# Designing a nanobody against a DUF1858 domain-containing protein

Target, a DUF1858 domain-containing protein (possibly one domain of it): MKNTITKDMTFGELVQKYPTAAQVLALYGLHCIGCHIGIYETIEQGSKAHGLTDTQIKEMLEKLNQAV

Starting nanobody, numbered sequentially along the chain: DVQLVESGGGLVQPGGSLRLSCAASGRIDSNTVIGWFRQAPGKEREFVVAILEIGVTKDAVSLEGRFTISRDNAKNTVYLQINSLRPEDTAVYYCASIDVSEFPSSIRRGHAAYWGQGTLVTVSS

Predicted structure:
């Protein structure tokens, strides 16, 4: 089981290391990294700020790890 | 622009399976989500499942994993496998092309850049 991407990683780290991550983030409404979503926010922080539930965050992290 | 042609709809018995196809022509790239929606008589169009260019998928929560999307990049075709069919799955199934930037608002509004004509799936009782 891959666990390369965790909820504690920042959006900046995520998209810098894994360019395809932006496509997955978009499925969950997380657009415009660096404008509406702070690059220093963790995945958990930014996702909750945009209304994602813990279940959706878990699902999103699974999809992110499938993509890398 | 993009054209989408669905096929594979028909009459099936409860518990059966069916595979729908969506043949795409035109440009499909990393900015595009291909998805399936359905509309039962008298109801609003609802999201079923979507797939990214990179093969990552997202399902509607209410469908209990019975719907599986896949794609064949060589044929520019997306498939929807529907298993354990129930009478409530009776609907017109639409293939849709959605800009990534509009997802998931497009789910709530039933809005896409391009739609196919739809293919009817009827599950007999």
């Amino acid at each position: 089981m891959k666990n390369t991407i965790t909820k504690d990683m920042t959006f900046g780290e995520l998209v810098q290391k894994y360019p395809t991550a932006a496509q997955v983030l978009a499925l969950y409404g997380l657009h415009c990294i660096g404008c509406h979503i702070g690059i220093y926010e963790t995945i958990e922080q930014g996702s909750k700020a945009h209304g994602l539930t813990d279940t959706q965050i878990k699902e999103m992290l699974e999809k992110l790890n499938q993509a890398v | 622009d993009v054209q989408l042609v669905e096929s594979g709809g028909g009459l099936v018995q409860p518990g059966g399976s069916l595979r729908l196809s969506c043949a795409a022509s035109g440009r499909i790239d990393s900015n595009t989500v291909i998805g399936w929606f359905r509309q039962a008589p008298g109801k609003e169009r609802e999201f079923v499942v979507a797939i990214l260019e990179i093969g990552v998928t997202k399902d509607a929560v209410s469908l209990e994993g019975r719907f599986t999307i896949s794609r064949d990049n060589a044929k520019n075709t997306v498939y929807l496998q529907i298993n354990s069919l129930r009478p409530e799955d009776t609907a017109v199934y639409y293939c849709a092309s959605i800009d990534v930037s509009e997802f998931p608002s497009s789910i709530r509004r039933g809005h896409a850049a391009y739609w196919g004509q739809g293919t009817l799936v009827t599950v007999s009782s």

All structures and effects on binding described here are computed predictions, not measurements.

Trial 1. K58F+I98G places an aromatic ring in the binder's CDR2 loop and removes a side chain from CDR3. The starting design has no reliable pose, so neither old residue has assignable contacts. Against the target, this form is predicted to perform worse than the start. It too lacks a dependable pose, leaving the decline unexplained, and both replacements are dropped.

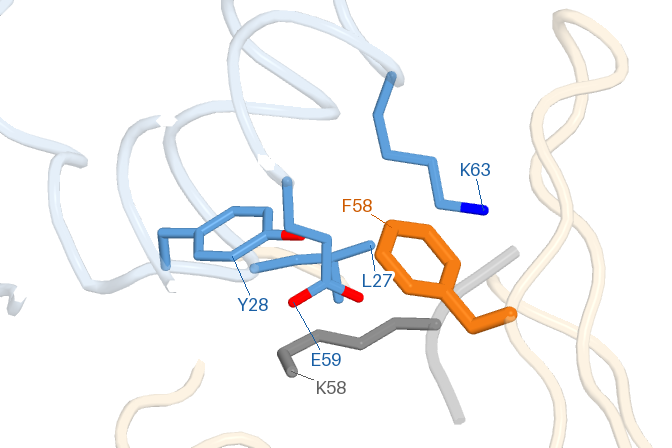
K58F with target Leu27, Tyr28 and Lys63, showing the old side chain in gray, the new one in orange and target residues in blue. Only one of the repeated predictions is pictured each time, with dashes for its possible hydrogen bonds; some don't hold up in repeat predictions, and the text doesn't count them.

Trial 2. L52V+E53Q shortens Leu52 and neutralizes Glu53, two CDR2 residues with no assignable contacts in the starting design. What the pair does is boost predicted binding greatly, giving the best design so far. A defined pose emerges: binder Val52 rests against Gln23 and Leu27 on a target helix, while binder Gln53 hydrogen-bonds to Gln23 through both backbone and side chain. The compact valine may let the neighboring amide reach its partner, although neither replacement is tested alone.

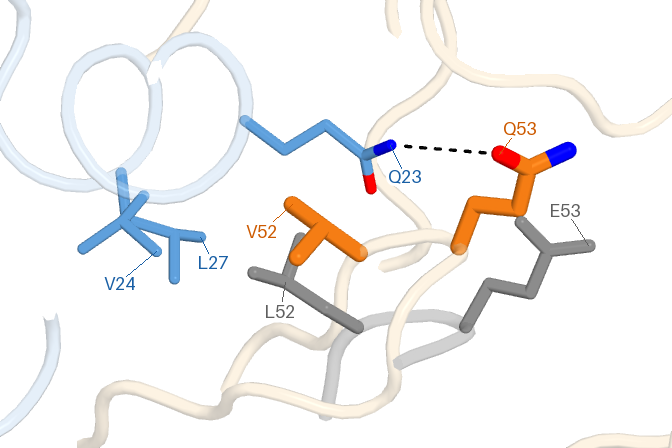
L52V+E53Q with target Gln23, Val24 and Leu27.

Trial 3. S30T+I54V+T57N+F103V alters all three binding loops. Beforehand, Ser30 touches target Gln23, Ile54 lies against Thr20 and Gln23, and Phe103 covers Leu27; the backbones of binder Ile54 and Thr57 bond to Gln23 and Lys63, respectively. The combination is expected to lower affinity sharply and is discarded. No reliable pose remains, perhaps because the two smaller valines supply too little nonpolar surface.

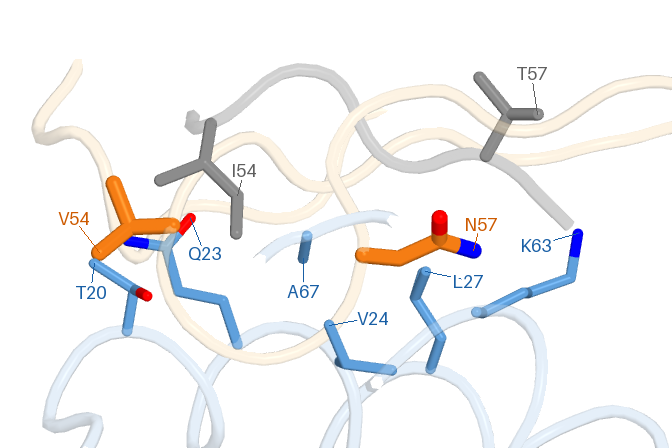
I54V+T57N laid onto the earlier design's pose, with target Thr20, Gln23 and Lys63.

Trial 4. V52L+K58R+V100I+S105R changes Val52, which touches target Gln23 and Leu27; Lys58, which lies on Leu27 and Tyr28; Val100, which meets Ala26; and Ser105, which has no lasting contact. With these replacements, the binder is predicted to bind less avidly than the best design so far, which is retained. Leu52 additionally reaches target Val24, Ile100 reaches Gln23, Arg58 bonds to the Leu27 backbone, and Thr57 gains a bond to Lys63. However, binder residues 53 and 54 lose their hydrogen bonds to Gln23, suggesting that the longer leucine displaces its neighbors.

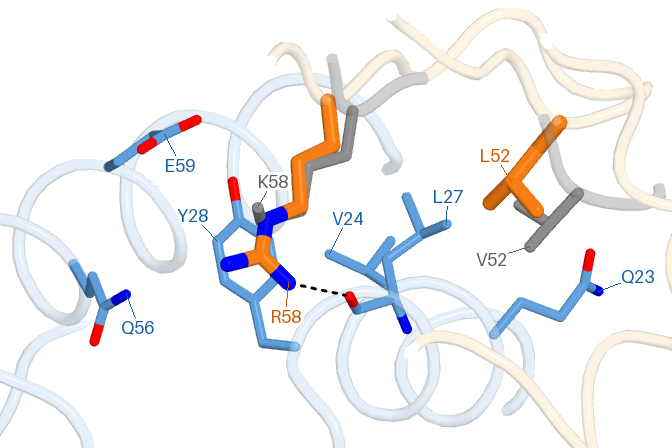
V52L+K58R with target Gln23, Val24, Leu27 and Tyr28.

Trial 5. S30E+K58R+V100F+P104A replaces Ser30 on target Gln23, Lys58 on Leu27 and Tyr28, Val100 on Ala26, and Pro104, which grazes Gly29. This form is predicted to perform better and becomes the best design so far. Arg58 keeps the lysine's packing and adds a hydrogen bond to the target's Leu27 backbone, while Phe100 spans Gln23 and Ala26. Binder Glu30 and Ala104 make only glancing contact. The gain plausibly comes from arginine's extra hydrogen-bond donors and the broad phenyl ring, here added without sacrificing the bonds to Gln23.

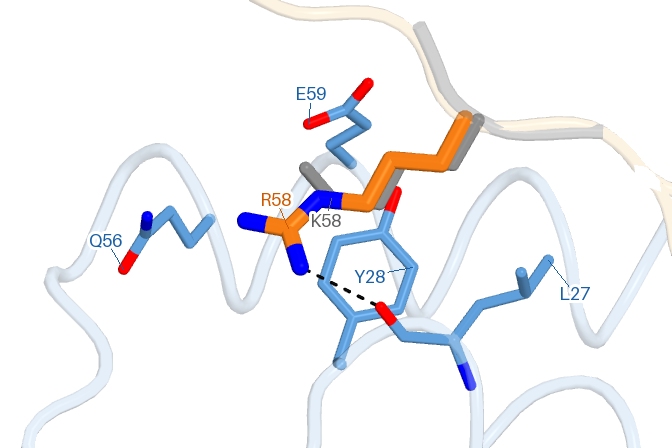
K58R with target Leu27, Tyr28, Gln56 and Glu59.

Trial 6. Q53T+I54S+V56M+T57V rewrites much of CDR2. Gln53 and Ile54 bond to target Gln23, Ile54 also rests on Thr20 and Gln23, Val56 sits among Val24, Leu27 and Lys63, and the Thr57 backbone bonds to Lys63. The effect is a large reduction in predicted binding, and the set is dropped. Thr53 and Ser54 still bond to target Gln23, as the Glu30 backbone now does, and Val57 keeps the Lys63 bond. Yet position 53 loses its backbone bond, Ser54 loses the isoleucine's packing, and Met56 trades target Leu27 for Ala67. New polar contacts apparently cannot make up for these losses.

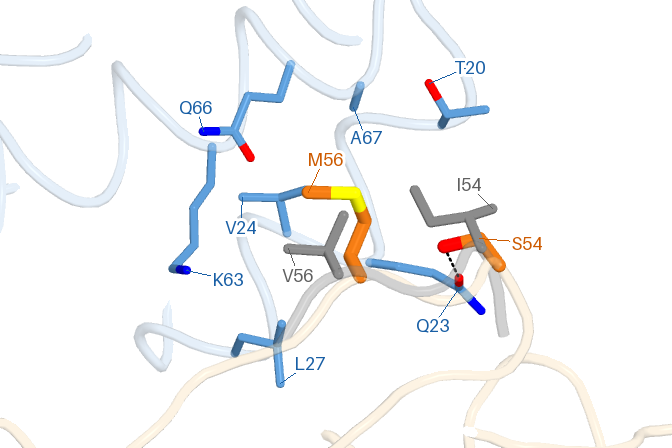
I54S+V56M with target Thr20, Gln23, Val24, Lys63 and Ala67.

Trial 7. F103Y+A104K adds a hydroxyl to Phe103, which rests on target Leu27, and a charge in place of Ala104, which brushes Gly29. The pair is expected to lower affinity steeply and is not kept. The binder can no longer be placed reliably, possibly because polar groups suit this largely nonpolar patch poorly.

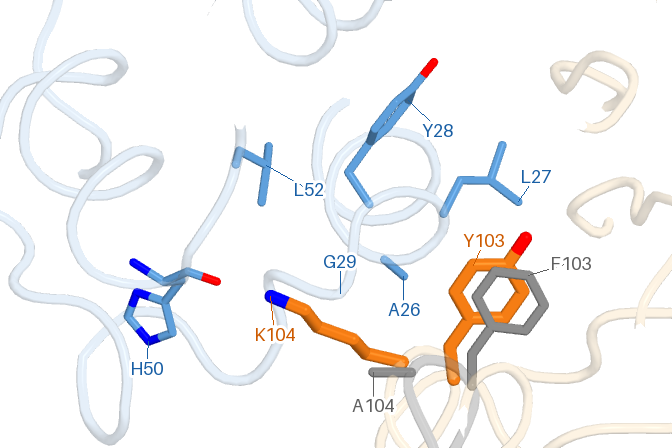
F103Y+A104K laid onto the earlier design's pose, with target Ala26, Leu27 and Gly29.

Trial 8. F103M+S105R again replaces the ring lying on target Leu27, along with Ser105, which has no persistent partner. With this pair, the binder is expected to bind more avidly and becomes the best design so far. Met103 touches both Ala26 and Leu27 of the target, whereas Arg105 finds no stable contact. Flexible, nonpolar methionine probably follows the helix surface more closely than a rigid ring, though a contribution from arginine cannot be excluded.

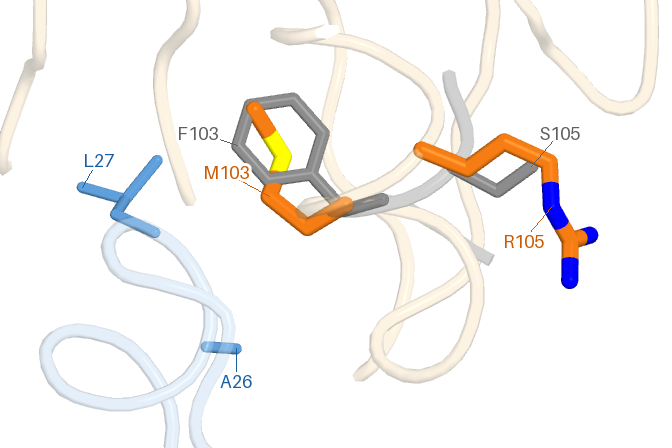
F103M+S105R with target Ala26 and Leu27.

Trial 9. E30S+R58F replaces Glu30, which skims target Gln23, and Arg58, which lies across Leu27 and Tyr28 and bonds to the Leu27 backbone. This form is predicted to perform far worse than the best design so far and has no dependable pose. Since Ser30 supports a pose in trial 2, the likelier cause is Phe58, whose side chain cannot donate a hydrogen bond.

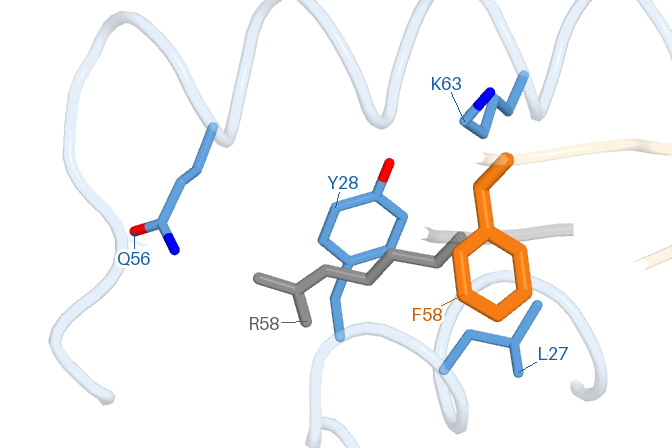
R58F with target Leu27, Tyr28, Gln56 and Lys63.

Trial 10. Q53W+I54S+T57A+S101G changes Gln53 and Ile54, both bonded to target Gln23, together with Thr57, bonded to Lys63, and Ser101, which touches His31. What the set does is reduce computed binding severely, leaving no trustworthy pose. A bulky indole in place of the amide, with less nonpolar surface beside it, may dismantle the fit around Gln23.

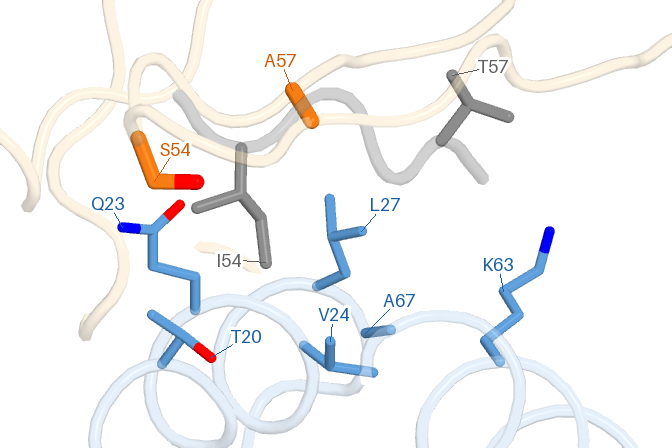
I54S+T57A laid onto the earlier design's pose, with target Thr20, Gln23 and Lys63.

Trial 11. I54S+R58F removes the isoleucine lying on target Thr20 and Gln23 and the arginine lying on Leu27 and Tyr28. These replacements are expected to lower affinity greatly, and the pose becomes uncertain. Each also appears in earlier losing combinations, and together they may loosen both ends of the CDR2 contact.

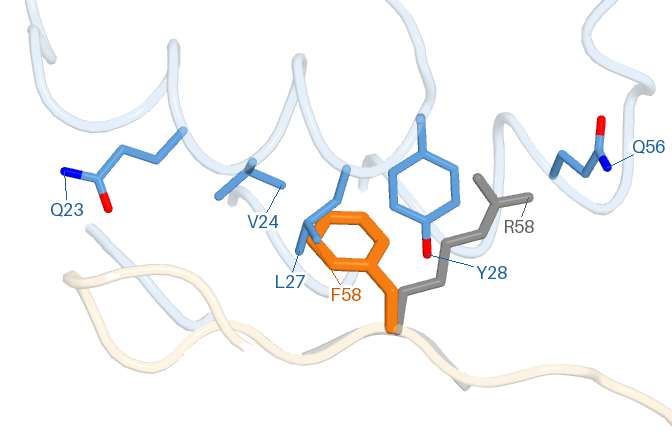
R58F laid onto the earlier design's pose, with target Leu27 and Tyr28.

Trial 12. V33M+R58I changes two binder residues at target Leu27: Val33 of CDR1 just reaches it, while Arg58 bonds to its backbone and also meets Tyr28. The binder is now predicted to bind far less avidly, with no settled pose. Isoleucine lacks arginine's reach and polar tip, a plausible cause, although the larger Met33 could also crowd the site.

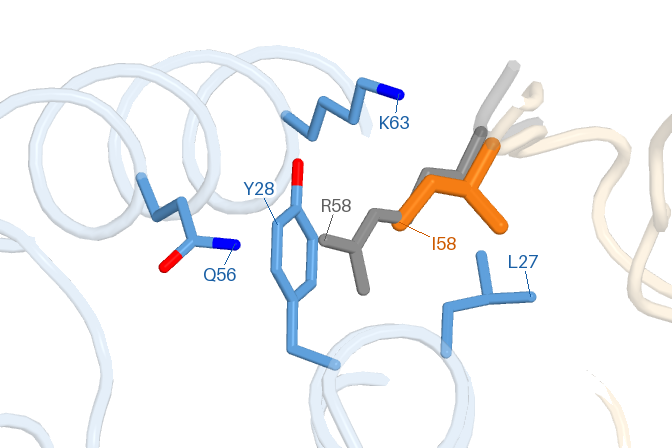
R58I with target Leu27, Tyr28, Gln56 and Lys63.

Trial 13. V52I+F100W enlarges Val52, on target Gln23 and Leu27, and Phe100, on Gln23 and Ala26. Against the target, this form is computed to perform far worse than the best design so far. The pose shifts: Ile52 adds target Val24, and Trp100 exchanges Gln23 for His31. Binder Gln53 loses both bonds to Gln23, and Ile54 leaves target Thr20. The resemblance to trial 4 suggests that extra bulk at position 52 disturbs the neighboring hydrogen bonds, though tryptophan may share responsibility.

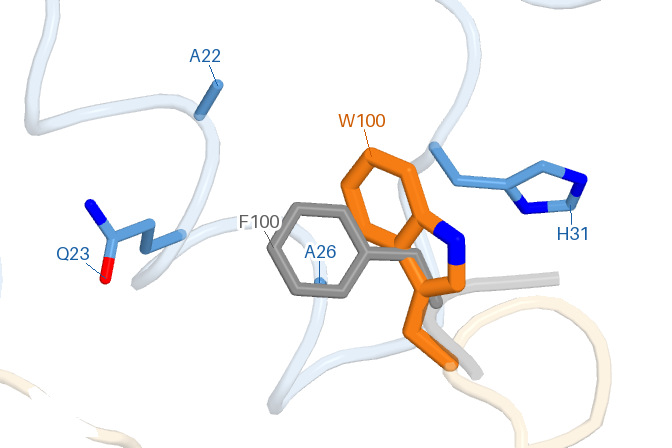
F100W with target Ala22, Gln23, Ala26 and His31.

Trial 14. A50I+V56W+R58L+F100Y alters Ala50, which grazes target Leu27; Val56, among Val24, Leu27 and Lys63; Arg58, on Leu27 and Tyr28; and Phe100, on Gln23 and Ala26. Its effect is to cut predicted binding sharply. With no reliable pose, contacts cannot identify the cause, but crowding around Leu27 and loss of the arginine's bond are both plausible.

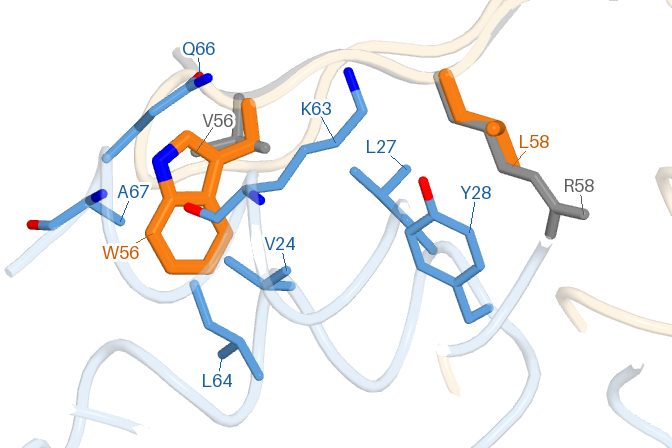
V56W+R58L laid onto the earlier design's pose, with target Val24, Leu27, Tyr28 and Lys63.

Trial 15. E30S+R58F+F100V+R105S restores three starting residues and replaces the arginine bonded to target Leu27. Beforehand, Glu30 brushes target Gln23, Phe100 covers Gln23 and Ala26, and Arg105 has no regular partner. The set is expected to lower affinity greatly, and no credible pose survives. All three restored residues are compatible with a pose in trial 2, so suspicion again falls on Phe58.

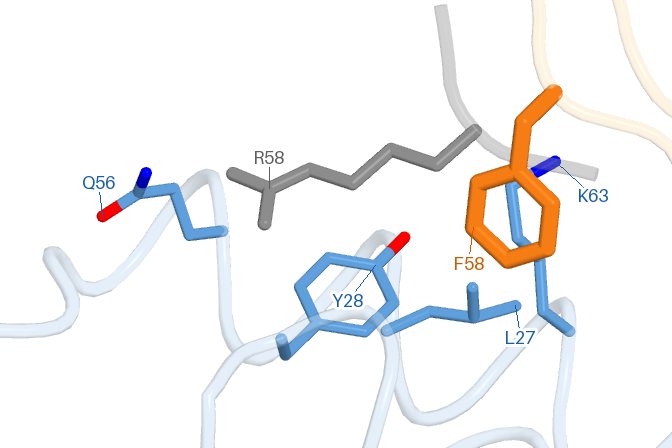
R58F with target Leu27, Tyr28, Gln56 and Lys63.

Trial 16. E30Y+A50L+V52I+V56A enlarges Glu30 and Ala50, which lightly touch target Gln23 and Leu27 respectively, and Val52, which rests on both. It also trims Val56, lodged against target Val24, Leu27 and Lys63. By prediction, the binder may well bind far less avidly, and its placement is unresolved. The set may overfill the space around positions 50 and 52 while leaving a gap at 56.

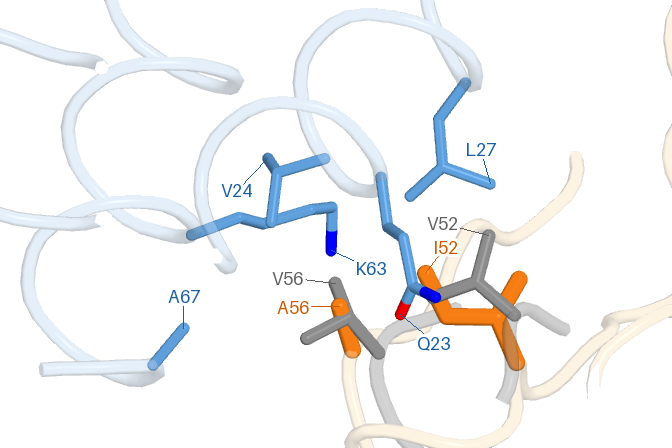
V52I+V56A with target Gln23, Val24, Leu27 and Lys63.

Trial 17. V52E+Q53Y+T57F+A104H replaces Val52 on target Gln23 and Leu27, Gln53 bonded to Gln23, Thr57 bonded to Lys63, and Ala104 beside Gly29. This form is predicted to perform far worse than the best design so far and lacks a convincing pose. Burying a carboxylate against leucine and removing the glutamine amide are both likely to be costly, though neither change is isolated.

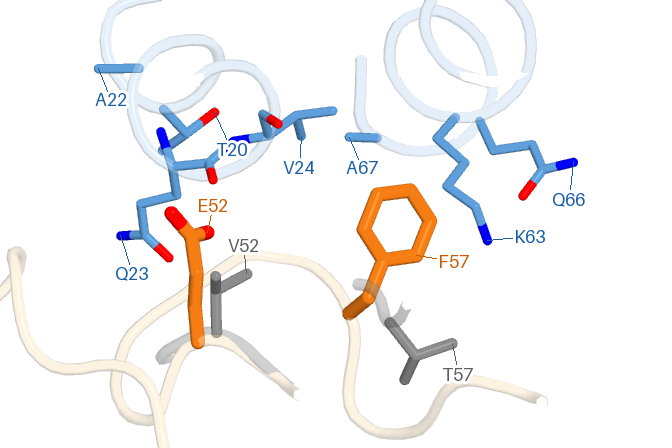
V52E+T57F laid onto the earlier design's pose, with target Gln23, Val24 and Lys63.

Trial 18. E30M+A104L puts nonpolar side chains where Glu30 skims target Gln23 and Ala104 skims Gly29. What the pair does is leave predicted binding about as it was, so it is not adopted. Met30 remains in marginal contact, and Leu104 sits more fully against target Gly29 without evident benefit. Both positions appear peripheral.

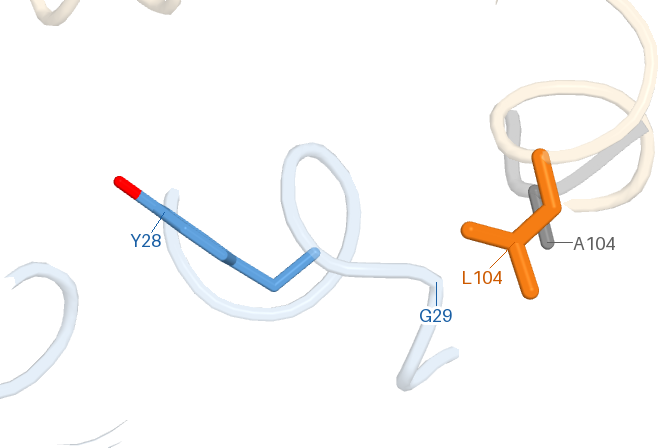
A104L with target Tyr28 and Gly29.

Trial 19. I54K+R58H replaces Ile54, on target Thr20 and Gln23, and Arg58, on Leu27 and Tyr28. The pair is expected to lower affinity sharply and is discarded. No pose can be trusted, but lysine may bring charge to a spot suited to nonpolar packing, and histidine is probably too short to stand in for arginine.

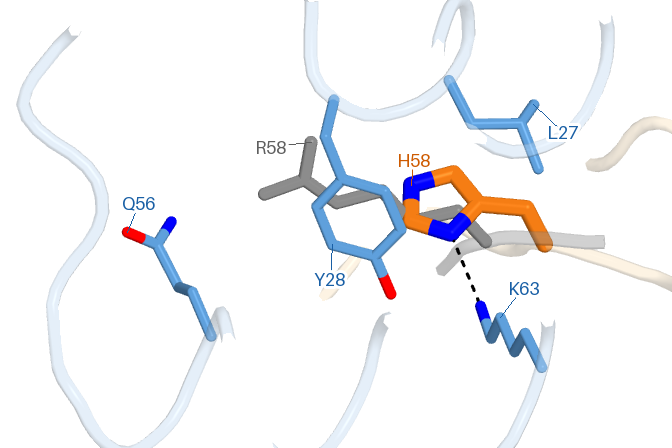
R58H with target Leu27, Tyr28, Gln56 and Lys63.

The best design overall comes from trial 8 and carries S30E+L52V+E53Q+K58R+V100F+F103M+P104A+S105R. It is predicted to bind far better than the start, with moderate confidence in its modelled interface.

Final sequence: DVQLVESGGGLVQPGGSLRLSCAASGRIDENTVIGWFRQAPGKEREFVVAIVQIGVTRDAVSLEGRFTISRDNAKNTVYLQINSLRPEDTAVYYCASIDFSEMARSIRRGHAAYWGQGTLVTVSS

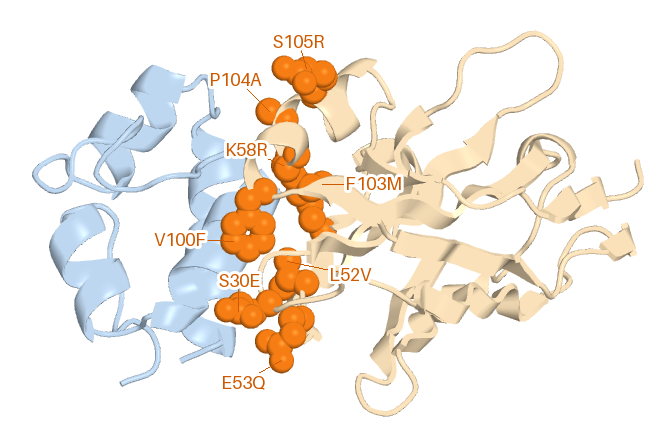
The final complex, with the target in pale blue, the binder in pale orange and side chains that differ from the start as orange spheres.

The predictions favor a binder that hydrogen-bonds to target Gln23 and covers the nonpolar helix surface of Val24, Ala26 and Leu27. CDR2 carries most of this interface, with a compact valine at 52, a glutamine amide at 53, branched nonpolar residues at 54 and 56, a backbone bond from 57 to target Lys63, and an arginine at 58 that reaches the Leu27 backbone. CDR3 completes it with Phe100 and the flexible Met103 around target Ala26, and Ser101 against His31. Binder positions 30, 104 and 105 contribute little direct contact.

The predictions disfavor anything larger than valine at 52, polar or smaller residues at 54, and rings or purely nonpolar side chains at 58. Because every trial combines replacements, these preferences are inferences. Their common lesson is that added contacts are favored only when the hydrogen bonds to target Gln23 and the packing around Leu27 are preserved.